# Side-chain requirements of a minibinder against a pyridoxamine 5'-phosphate oxidase N-terminal domain-containing protein

The target is a pyridoxamine 5'-phosphate oxidase N-terminal domain-containing protein from Bacillales.

Target sequence: MANRVEDHLTPGLYEEFLHERFVQLATVDAQSGGTNVASLSWVHAKDESTLLFAVDHRSRIIQNIEKQPLCSLSIIAGGSTYSISGNAHVVGQSSADVPVGLSIIRLDIDEVRDVMFYGAKIVTEPAFAKTYDEQAARNLDEQVMEELKKH

Starting minibinder sequence: GNAYTATFYNDDDKVVFEVDIVKRGNYLYKMLYVFPNADPDDVDDSGIVLYYVPIDEDEEFDPIDVGKGAVKQYYAENGLEYEDYTVTAERR

Co-folded model of the target and the binder:
């Protein structure tokens, strides 16, 4: 099948981003100009053209996108893998109610591309587990996801 | 207070870790920042690690001990042996 390219989230991808998801974000390193890849989970689709995500307020991602806002986010979903590209910028900070200092970043989507290699499909999606207290993890995740929804 | 930063210095008096500690409800939240080049402005995202543990609401804690606990956990998770550091703590 030829790779599909859209300028917005498909309905299936939009639904995937209604909940916390394991994703990887590629940015241009502000110092070296090379590529950085970071894993994230606090991500939410505001609409089909907009993702919001949270990173630590000291994350290298912040200086990277300040210098070069073009970035790509990868998700493994729907039997495939997708690259979601666009411009990112900081739109806010987490409120004092959240116990960790986070920056809220908005990605304005320019391109959604199916990047699965030919002759294959994803049969098992990645799963992750928190390495700390389950209740504390749930509480923090709920607070952060609510912060994203407010932006 | 309920919020502190524990700062870790190497033998050259350079900052190599910071641990931001917040007691909120029944948890201590510990955000560890790792500075591999001894430069607080050079933070890789793999060097930003969240730990937390339960604590009673009225239980007091020593921010230096809590900070050391986070760094020791980081070392253990990465198969490293903990080194002694000069550690200070300041209320936020």
């Amino acid at each position: 099948m030829a790779n599909r390219v859209e300028d917005h989230l498909t309905p299936g991808l939009y639904e995937e981003f209604l909940h916390e998801r394991f994703v990887q974000l590629a940015t241009v390193d502000a110092q070296s100009g090379g590529t950085n890849v970071a894993s994230l989970s606090w991500v939410h689709a505001k609409d089909e053209s907009t993702l919001l995500f949270a990173v630590d307020h000291r994350s290298r991602i912040i200086q990277n996108i300040e210098k070069q806002p073009l970035c790509s986010l990868s998700i493994i979903a729907g039997g495939s893998t997708y690259s979601i590209s666009g411009n990112a910028h900081v739109v806010g900070q987490s409120s004092a109610d959240v116990p960790v200092g986070l920056s809220i970043i908005r990605l304005d989507i320019d391109e959604v591309r199916d990047v699965m290699f030919y002759g294959a499909k994803i049969v098992t999606e990645p799963a992750f587990a928190k390495t700390y207290d389950e209740q504390a993890a749930r509480n923090l995740d709920e607070q952060v996801m609510e912060e994203l929804k407010k932006h | 207070g309920n919020a502190y930063t524990a700062t870790f210095y190497n033998d050259d008096d350079k900052v190599v870790f910071e641990v931001d500690i917040v007691k909120r409800g029944n948890y201590l939240y510990k955000m560890l920042y790792v500075f591999p080049n001894a430069d607080p402005d050079d933070v890789d995202d793999s060097g930003i690690v969240l730990y937390y543990v339960p604590i009673d609401e009225d239980e007091e804690f020593d921010p230096i001990d809590v900070g050391k606990g986070a760094v020791k956990q980081y070392y253990a998770e990465n198969g490293l042996e903990y080194e002694d550091y000069t550690v200070t703590a300041e209320r936020r």

All structures and binding outcomes described here are computational predictions, and none has been measured experimentally.

## Trial 1: D42E

The substitution D42E gives a better predicted binder than the starting design and becomes the running best. Asp42, in a binder loop, forms a salt bridge with Arg60 in a target helix. Glu42 keeps the negative charge on a side chain one methylene longer, and its modelled contact with Arg60 is a backbone hydrogen bond instead. Nearby, binder Val43 gains a backbone hydrogen bond to the same arginine, and binder Asp45 now rests against target Ser59. The benefit may therefore come from a better fit of the loop as a whole.

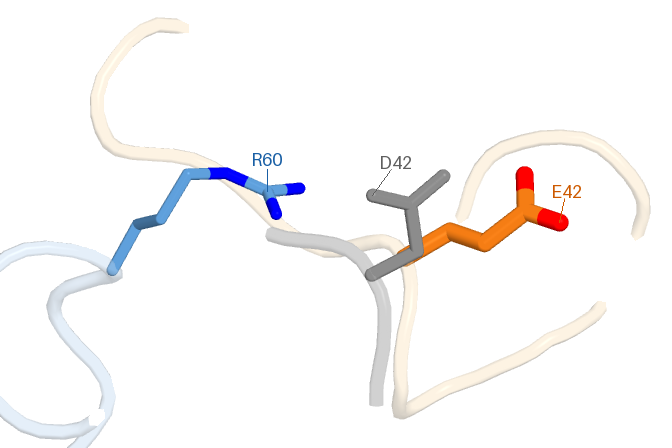
D42E beside target Arg60, with the old side chain in gray, the new one in orange and the target in blue. In every panel, a dashed line is a polar contact in that particular model; the text goes by what most predictions agree on, which may be fewer bonds.

## Trial 2: Y27L/M31Y

With Y27L/M31Y, predicted affinity decreases sharply. Both positions lie on the binder's third strand. In the running best, Tyr27 hydrogen-bonds to target Asp133 and lies against both that residue and Ala136, while binder Met31 contacts target Val100. The variant cannot be placed on the target with confidence. Leucine lacks the hydrogen-bonding hydroxyl, and a rigid aromatic ring may crowd the space occupied by a flexible methionine, but the two effects cannot be separated here.

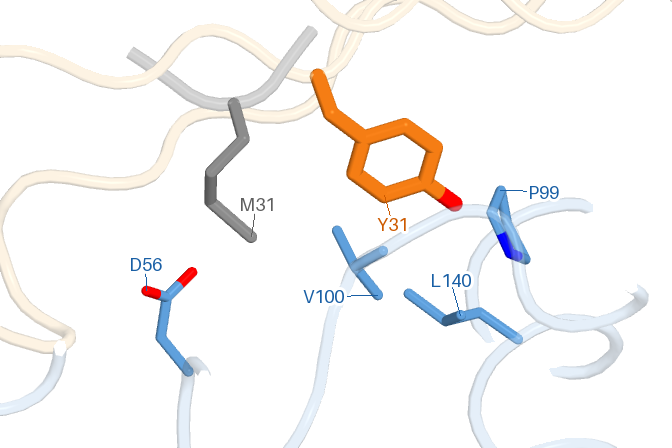
M31Y with target Asp56, Pro99, Val100 and Leu140.

## Trial 3: Y33R/Y51F

The pair Y33R/Y51F brings a large predicted loss. Binder Tyr33, on the third strand, hydrogen-bonds to target Asp56 and His57 and sits against Asp56 and Arg58. Binder Tyr51, on the fourth strand, contacts target Tyr132. No reliable complex emerges for the variant. An arginine at position 33 could in principle pair with Asp56, but it also removes the ring and brings positive charge close to Arg58. Y51F removes only a hydroxyl, although its share of the loss is unknown.

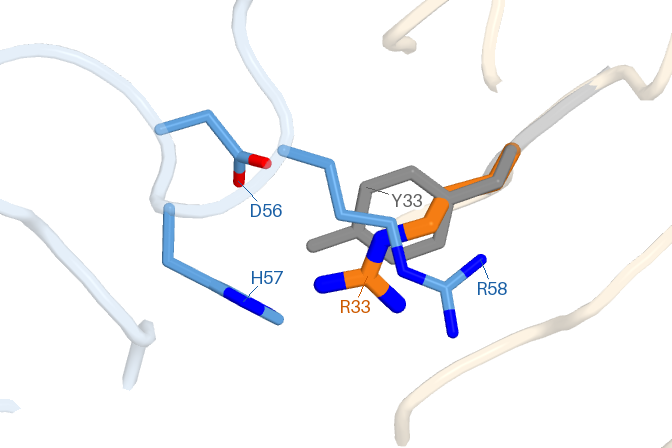
Y33R with target Asp56, His57 and Arg58, the variant superimposed on the earlier design's pose.

## Trial 4: R24Q

R24Q makes a much poorer predicted binder than the running best. Arg24, on the binder's second strand, hydrogen-bonds to the backbone of target Ala96 and Asp97 and lies along Asp97. Glutamine can also donate hydrogen bonds, but it is shorter and uncharged, and the variant's binding geometry is uncertain. One interpretation is that, with the rest of the binder as it stands, glutamine does not make up for the arginine's hold on this stretch of backbone.

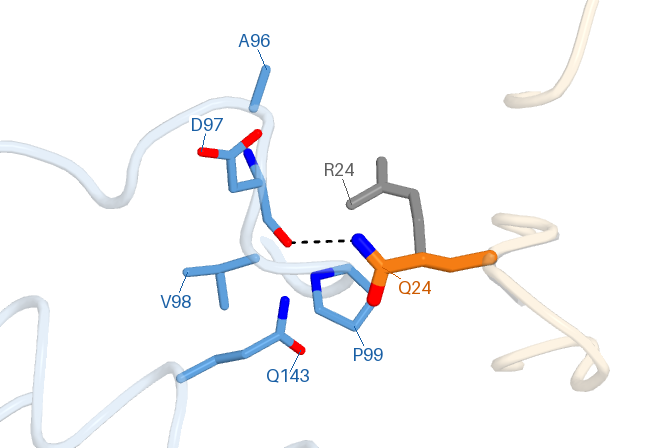
R24Q with target Ala96, Asp97, Val98, Pro99 and Gln143.

## Trial 5: Y33E

Predicted affinity decreases steeply with Y33E. Binder Tyr33 offers a ring to target Asp56 and Arg58 and hydrogen bonds to Asp56 and His57, whereas the glutamate variant has no dependable placement. Glutamate might complement Arg58, but it loses the aromatic surface and puts a carboxylate near that of Asp56. As a single substitution, it shows that position 33 is sensitive in its own right, probably because this patch rewards a combination of packing and hydrogen bonding.

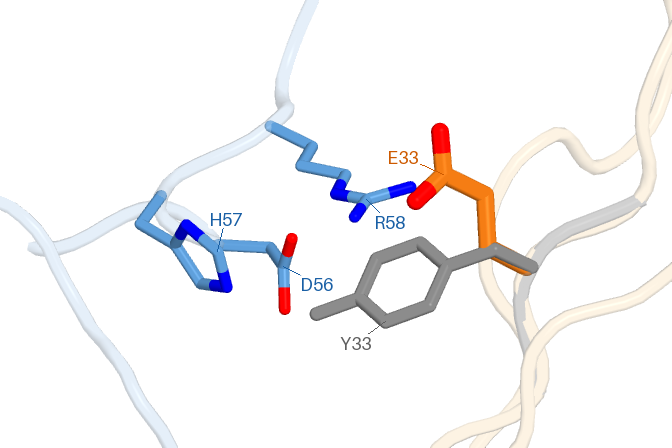
Y33E, overlaid on the earlier design's pose, with target Asp56, His57 and Arg58.

## Trial 6: D45S

D45S produces a large predicted loss. Asp45, in the same binder loop as Glu42, touches and hydrogen-bonds to target Ser59 and also hydrogen-bonds to the backbone of target Arg60. Here a target loop runs into a helix, a setting in which exposed backbone amides often favor a carboxylate partner. Serine is polar but shorter and neutral, so it plausibly cannot fill that role. The modelled complex is too uncertain to show what it does instead.

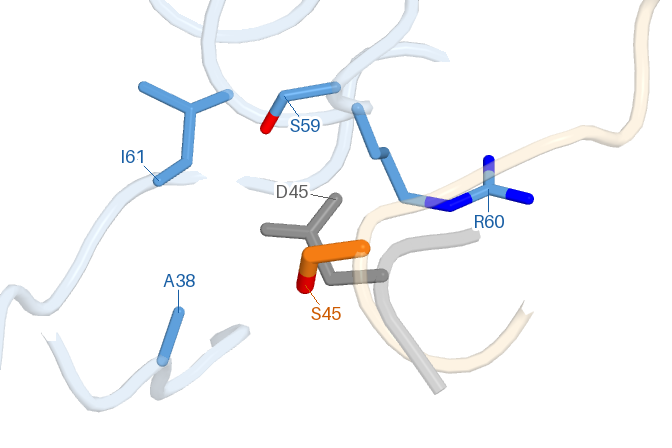
D45S, placed on the earlier design's pose, with target Ala38, Ser59, Arg60 and Ile61.

## Trial 7: M31T

M31T leaves predicted affinity essentially unchanged. Met31, on the binder's third strand, packs against target Val100, while the shorter threonine only grazes Val100 and Asp56. The methionine contact thus appears dispensable, or else its removal is offset by threonine, whose branched side chain suits a β-strand. The substitution is not adopted in this trial, and the running best still carries D42E alone.

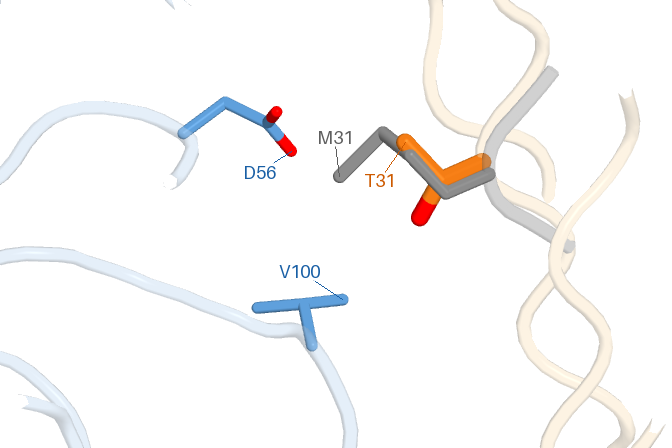
M31T with target Asp56 and Val100.

## Trial 8: Y27Q

The Y27Q variant is a far poorer predicted binder. Binder Tyr27 hydrogen-bonds to target Asp133 and covers Asp133 and Ala136, but Gln27 makes only marginal contact with either. Other parts of the interface loosen too: binder Arg24 no longer packs against target Asp97, binder Val43 loses its backbone hydrogen bond to target Arg60, and binder Asp45 loses its packing with target Ser59. The tyrosine may help to seat the whole binder, and glutamine's polarity seems insufficient to replace it.

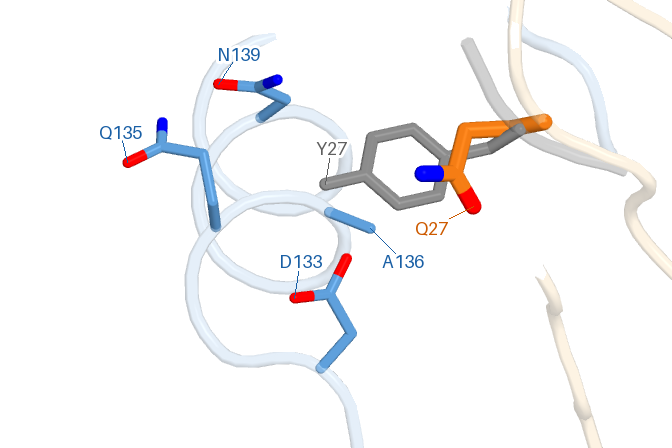
Y27Q with target Asp133, Gln135, Ala136 and Asn139.

## Trial 9: F35A

With F35A, the design suffers a large predicted loss. Phe35, on the binder's third strand, only brushes target Arg58, yet the alanine variant has no well-defined binding mode. The direct contacts do not explain this result. The ring may support the binder's own fold or the neighboring loop, in which case cutting it back to a methyl group would disturb the interface indirectly.

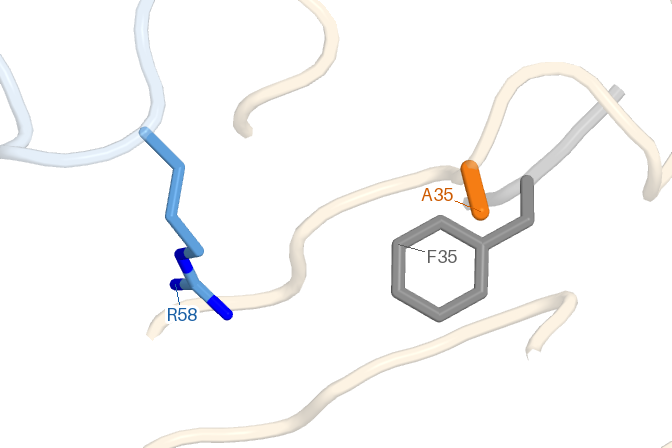
F35A beside target Arg58.

## Trial 10: Y29W

Y29W greatly decreases predicted affinity. Tyr29, on the binder's third strand, rests against Pro99 in a target loop, a common and favorable pairing of an aromatic ring with proline. Tryptophan is also aromatic, but the variant yields no trustworthy arrangement of the two proteins. Its indole is larger, differently shaped and lacks the phenolic hydroxyl, which suggests that aromatic character alone does not satisfy this site.

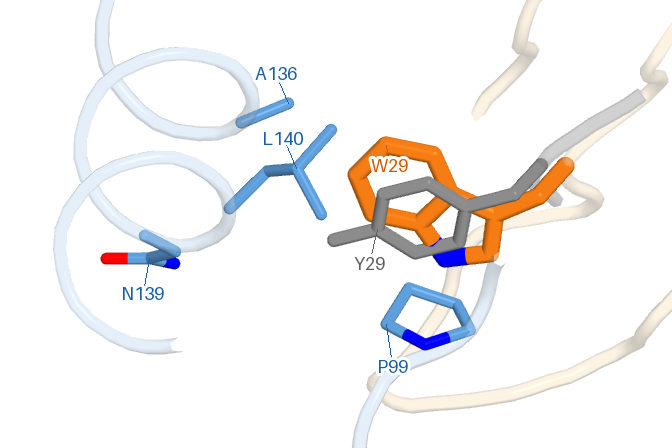
Y29W with target Pro99, Ala136, Asn139 and Leu140.

## Trial 11: D45L

D45L gives a much poorer predicted binder. Leucine branches at the same carbon as aspartate, but its side chain cannot reproduce the hydrogen bonds from binder Asp45 to target Ser59 and the Arg60 backbone. Its own contacts cannot be assigned with confidence. Together with D45S, the result suggests that neither a small polar group nor a hydrophobic group of similar shape can stand in for the carboxylate.

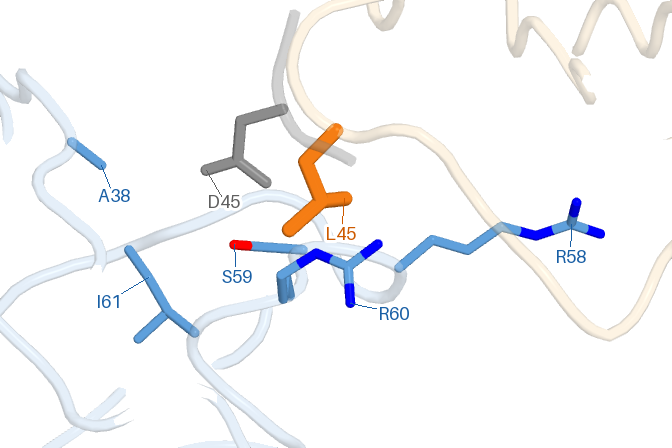
D45L, superimposed on the earlier design's pose, with target Ala38, Arg58, Ser59, Arg60 and Ile61.

## Trial 12: D45N

For D45N, the predicted loss is again large. Asparagine closely matches aspartate in size and could in principle hydrogen-bond to target Ser59 and the Arg60 backbone, yet the variant finds no convincing position on the target. Serine, leucine and asparagine all remove the negative charge from binder position 45. The simplest inference is that this charge matters, perhaps by strengthening the hydrogen bonds in a region flanked by target Arg58 and Arg60.

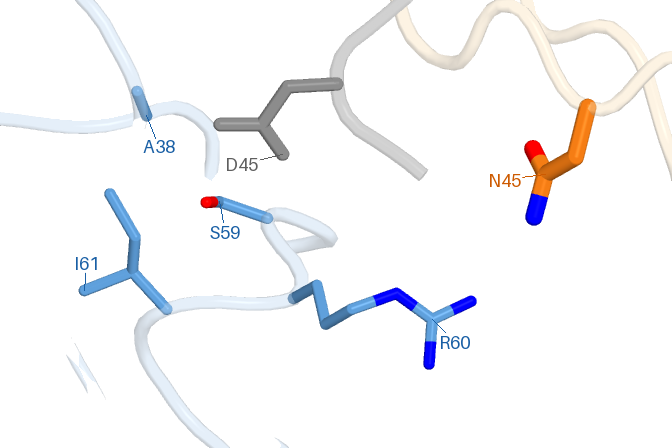
D45N, overlaid on the earlier design's pose, with target Ala38, Ser59, Arg60 and Ile61.

## Trial 13: Y29F

Predicted affinity decreases with Y29F, though less severely than with Y29W. Binder Phe29 retains the contact with target Pro99 and adds one with target Leu140, while binder Val43 loses its backbone hydrogen bond to target Arg60. The extra hydrophobic contact therefore brings no net benefit. Tyrosine's hydroxyl appears useful, but it makes no identified hydrogen bond to the target, so the contacts explain the preference only in part.

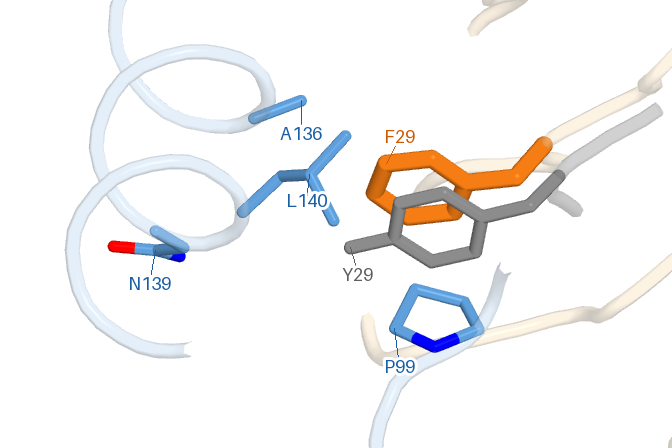
Y29F with target Pro99, Ala136, Asn139 and Leu140.

## Trial 14: D20S

D20S results in a far poorer predicted binder. Asp20, on the binder's second strand, has only a glancing contact with target His57, and the serine variant's placement is unresolved. So slight a contact does not account for the loss. Longer-range attraction to the target's nearby arginines, or a role within the binder's own sheet, is possible but not established.

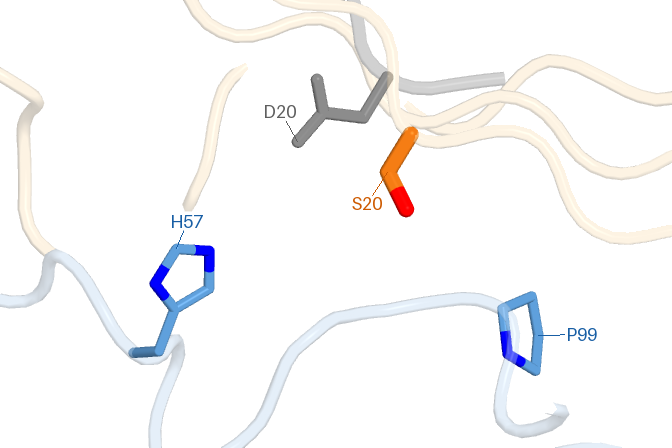
D20S with target His57 and Pro99.

## Trial 15: R24Q/M31T

The combination R24Q/M31T yields a predicted gain, and both substitutions join D42E in the running best. Binder Gln24 keeps the hydrogen bond to the backbone of target Asp97 but gives up the arginine's bond to Ala96 and its packing against Asp97. In exchange it lies against target Pro99 and hydrogen-bonds to target Gln143. Binder Thr31 only skims target Asp56 and Val100, where methionine packs against the valine, and binder Tyr27 gains contact with target Gln135.

Separately, R24Q is a large predicted loss and M31T is neutral, so the gain belongs to the pair. The smaller residue at position 31 may let the sheet settle so that the shorter glutamine reaches its new partners. Whatever the mechanism, the single substitutions are a poor guide to their combined effect.

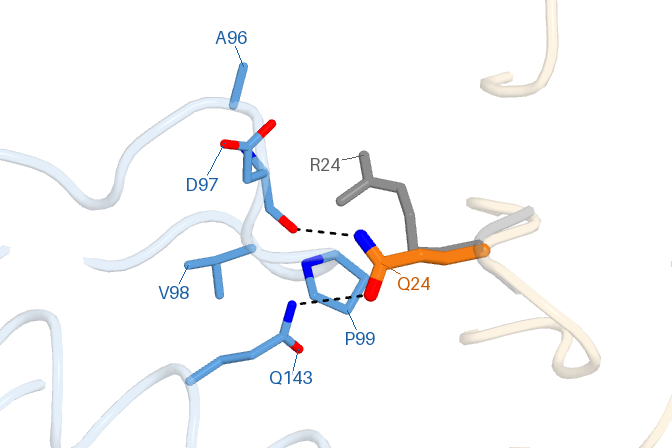
R24Q among target Ala96, Asp97, Val98, Pro99 and Gln143.

## Trial 16: E18S/I48L

E18S/I48L sharply decreases predicted affinity relative to the new running best. Glu18, on the binder's second strand, forms a salt bridge with target Arg58, and Ile48, on its fourth strand, sits against target Asp56 and Arg58. The variant's interface cannot be modelled reliably. Serine removes the charge needed for the salt bridge, while leucine stays hydrophobic but moves the branch point. Both alter the surroundings of Arg58, and neither can be singled out as the cause.

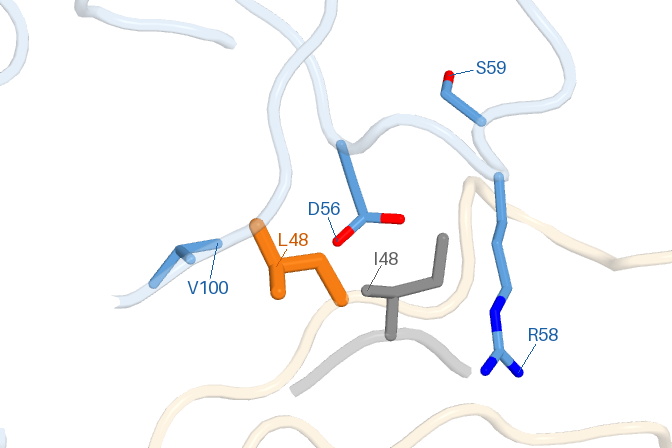
I48L with target Asp56, Arg58, Ser59 and Val100.

## Trial 17: T31D/Y33Q

With T31D/Y33Q comes a large predicted loss. In the running best, binder Thr31 lightly touches target Asp56 and Val100, and binder Tyr33 engages target Asp56, His57 and Arg58. No credible bound arrangement is obtained for the variant. The new aspartate may be repelled by Asp56, and glutamine lacks the tyrosine ring. The result agrees with the earlier sensitivity of position 33, although either substitution could be responsible.

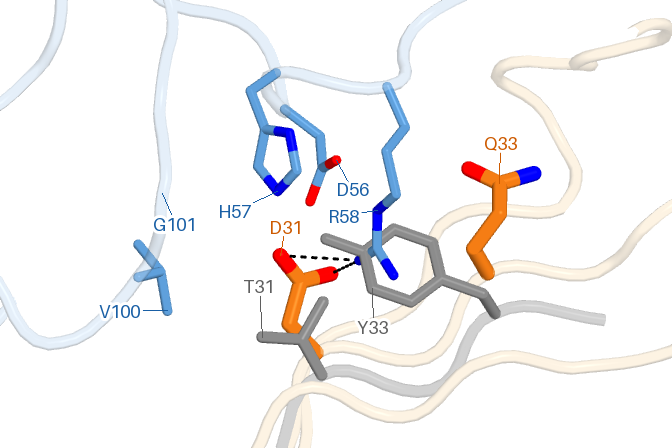
T31D/Y33Q with target Asp56, His57, Arg58, Val100 and Gly101.

## Trial 18: Y52I

Y52I increases predicted affinity and is carried into the running best. Tyr52, on the binder's fourth strand, contacts target Tyr132, Ala136, Ala137 and Leu140, of which Ile52 retains Tyr132 and Ala136. Binder Leu50 gains packing against target Tyr132, while binder Tyr27 loses its contact with target Gln135. Isoleucine is compact and well suited to a strand, and it may allow neighboring Leu50 to fit more closely. A residue that touches less of the target can thus belong to the better predicted binder.

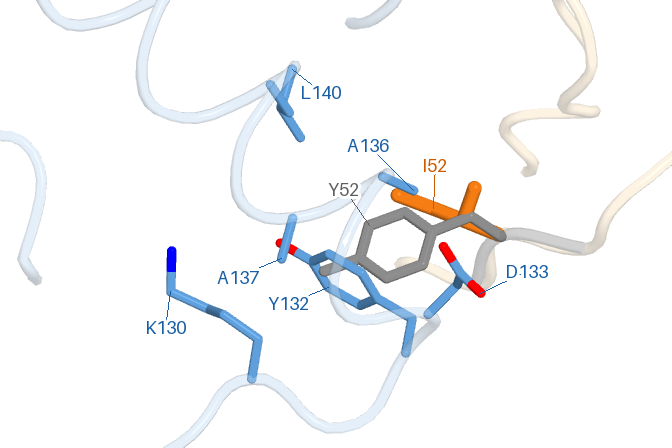
Y52I with target Lys130, Tyr132, Asp133, Ala136, Ala137 and Leu140.

## The final design and the target's preferences

The best design overall carries R24Q/M31T/D42E/Y52I. It is a far better predicted binder than the starting design, and its interface is modelled with confidence.

Final sequence: GNAYTATFYNDDDKVVFEVDIVKQGNYLYKTLYVFPNADPDEVDDSGIVLYIVPIDEDEEFDPIDVGKGAVKQYYAENGLEYEDYTVTAERR

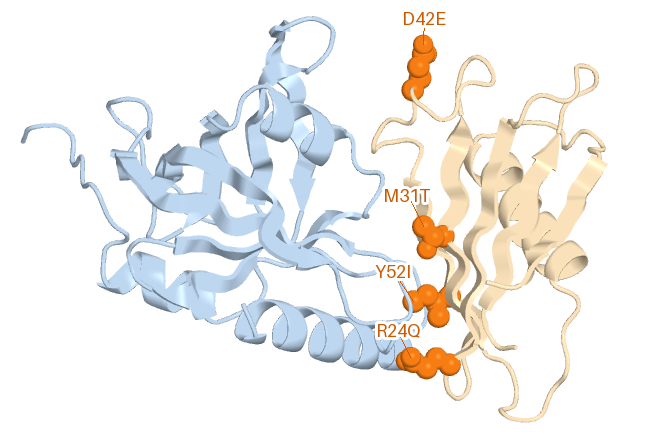
The whole final complex, with the target in pale blue, the binder in pale orange and the side chains that differ from the start as orange spheres.

Against the target segment from Asp56 to Arg60, the predictions favor a tyrosine accompanied by acidic residues. Binder Tyr33 supplies packing and hydrogen bonds, Glu18 pairs with target Arg58, and binder Ile48 adds hydrophobic contact. In the binder loop, aspartate is preferred at position 45, facing target Ser59 and the Arg60 backbone, and glutamate is preferred to aspartate at position 42.

Around target Pro99, the favored binder presents Val22, Tyr29 and Gln24, the last only in company with the small Thr31. Against target Tyr132, Asp133 and Ala136, it combines a hydrogen-bonding tyrosine at position 27 with the aliphatic Leu50 and Ile52.

The predictions disfavor neutral replacements for binder Asp45, charged or amide replacements for Tyr33, glutamine at position 27 and even other aromatic residues at position 29, though at position 33 only glutamate is tested alone. They also argue against trimming binder Asp20 or Phe35, which matter despite scarcely reaching the target.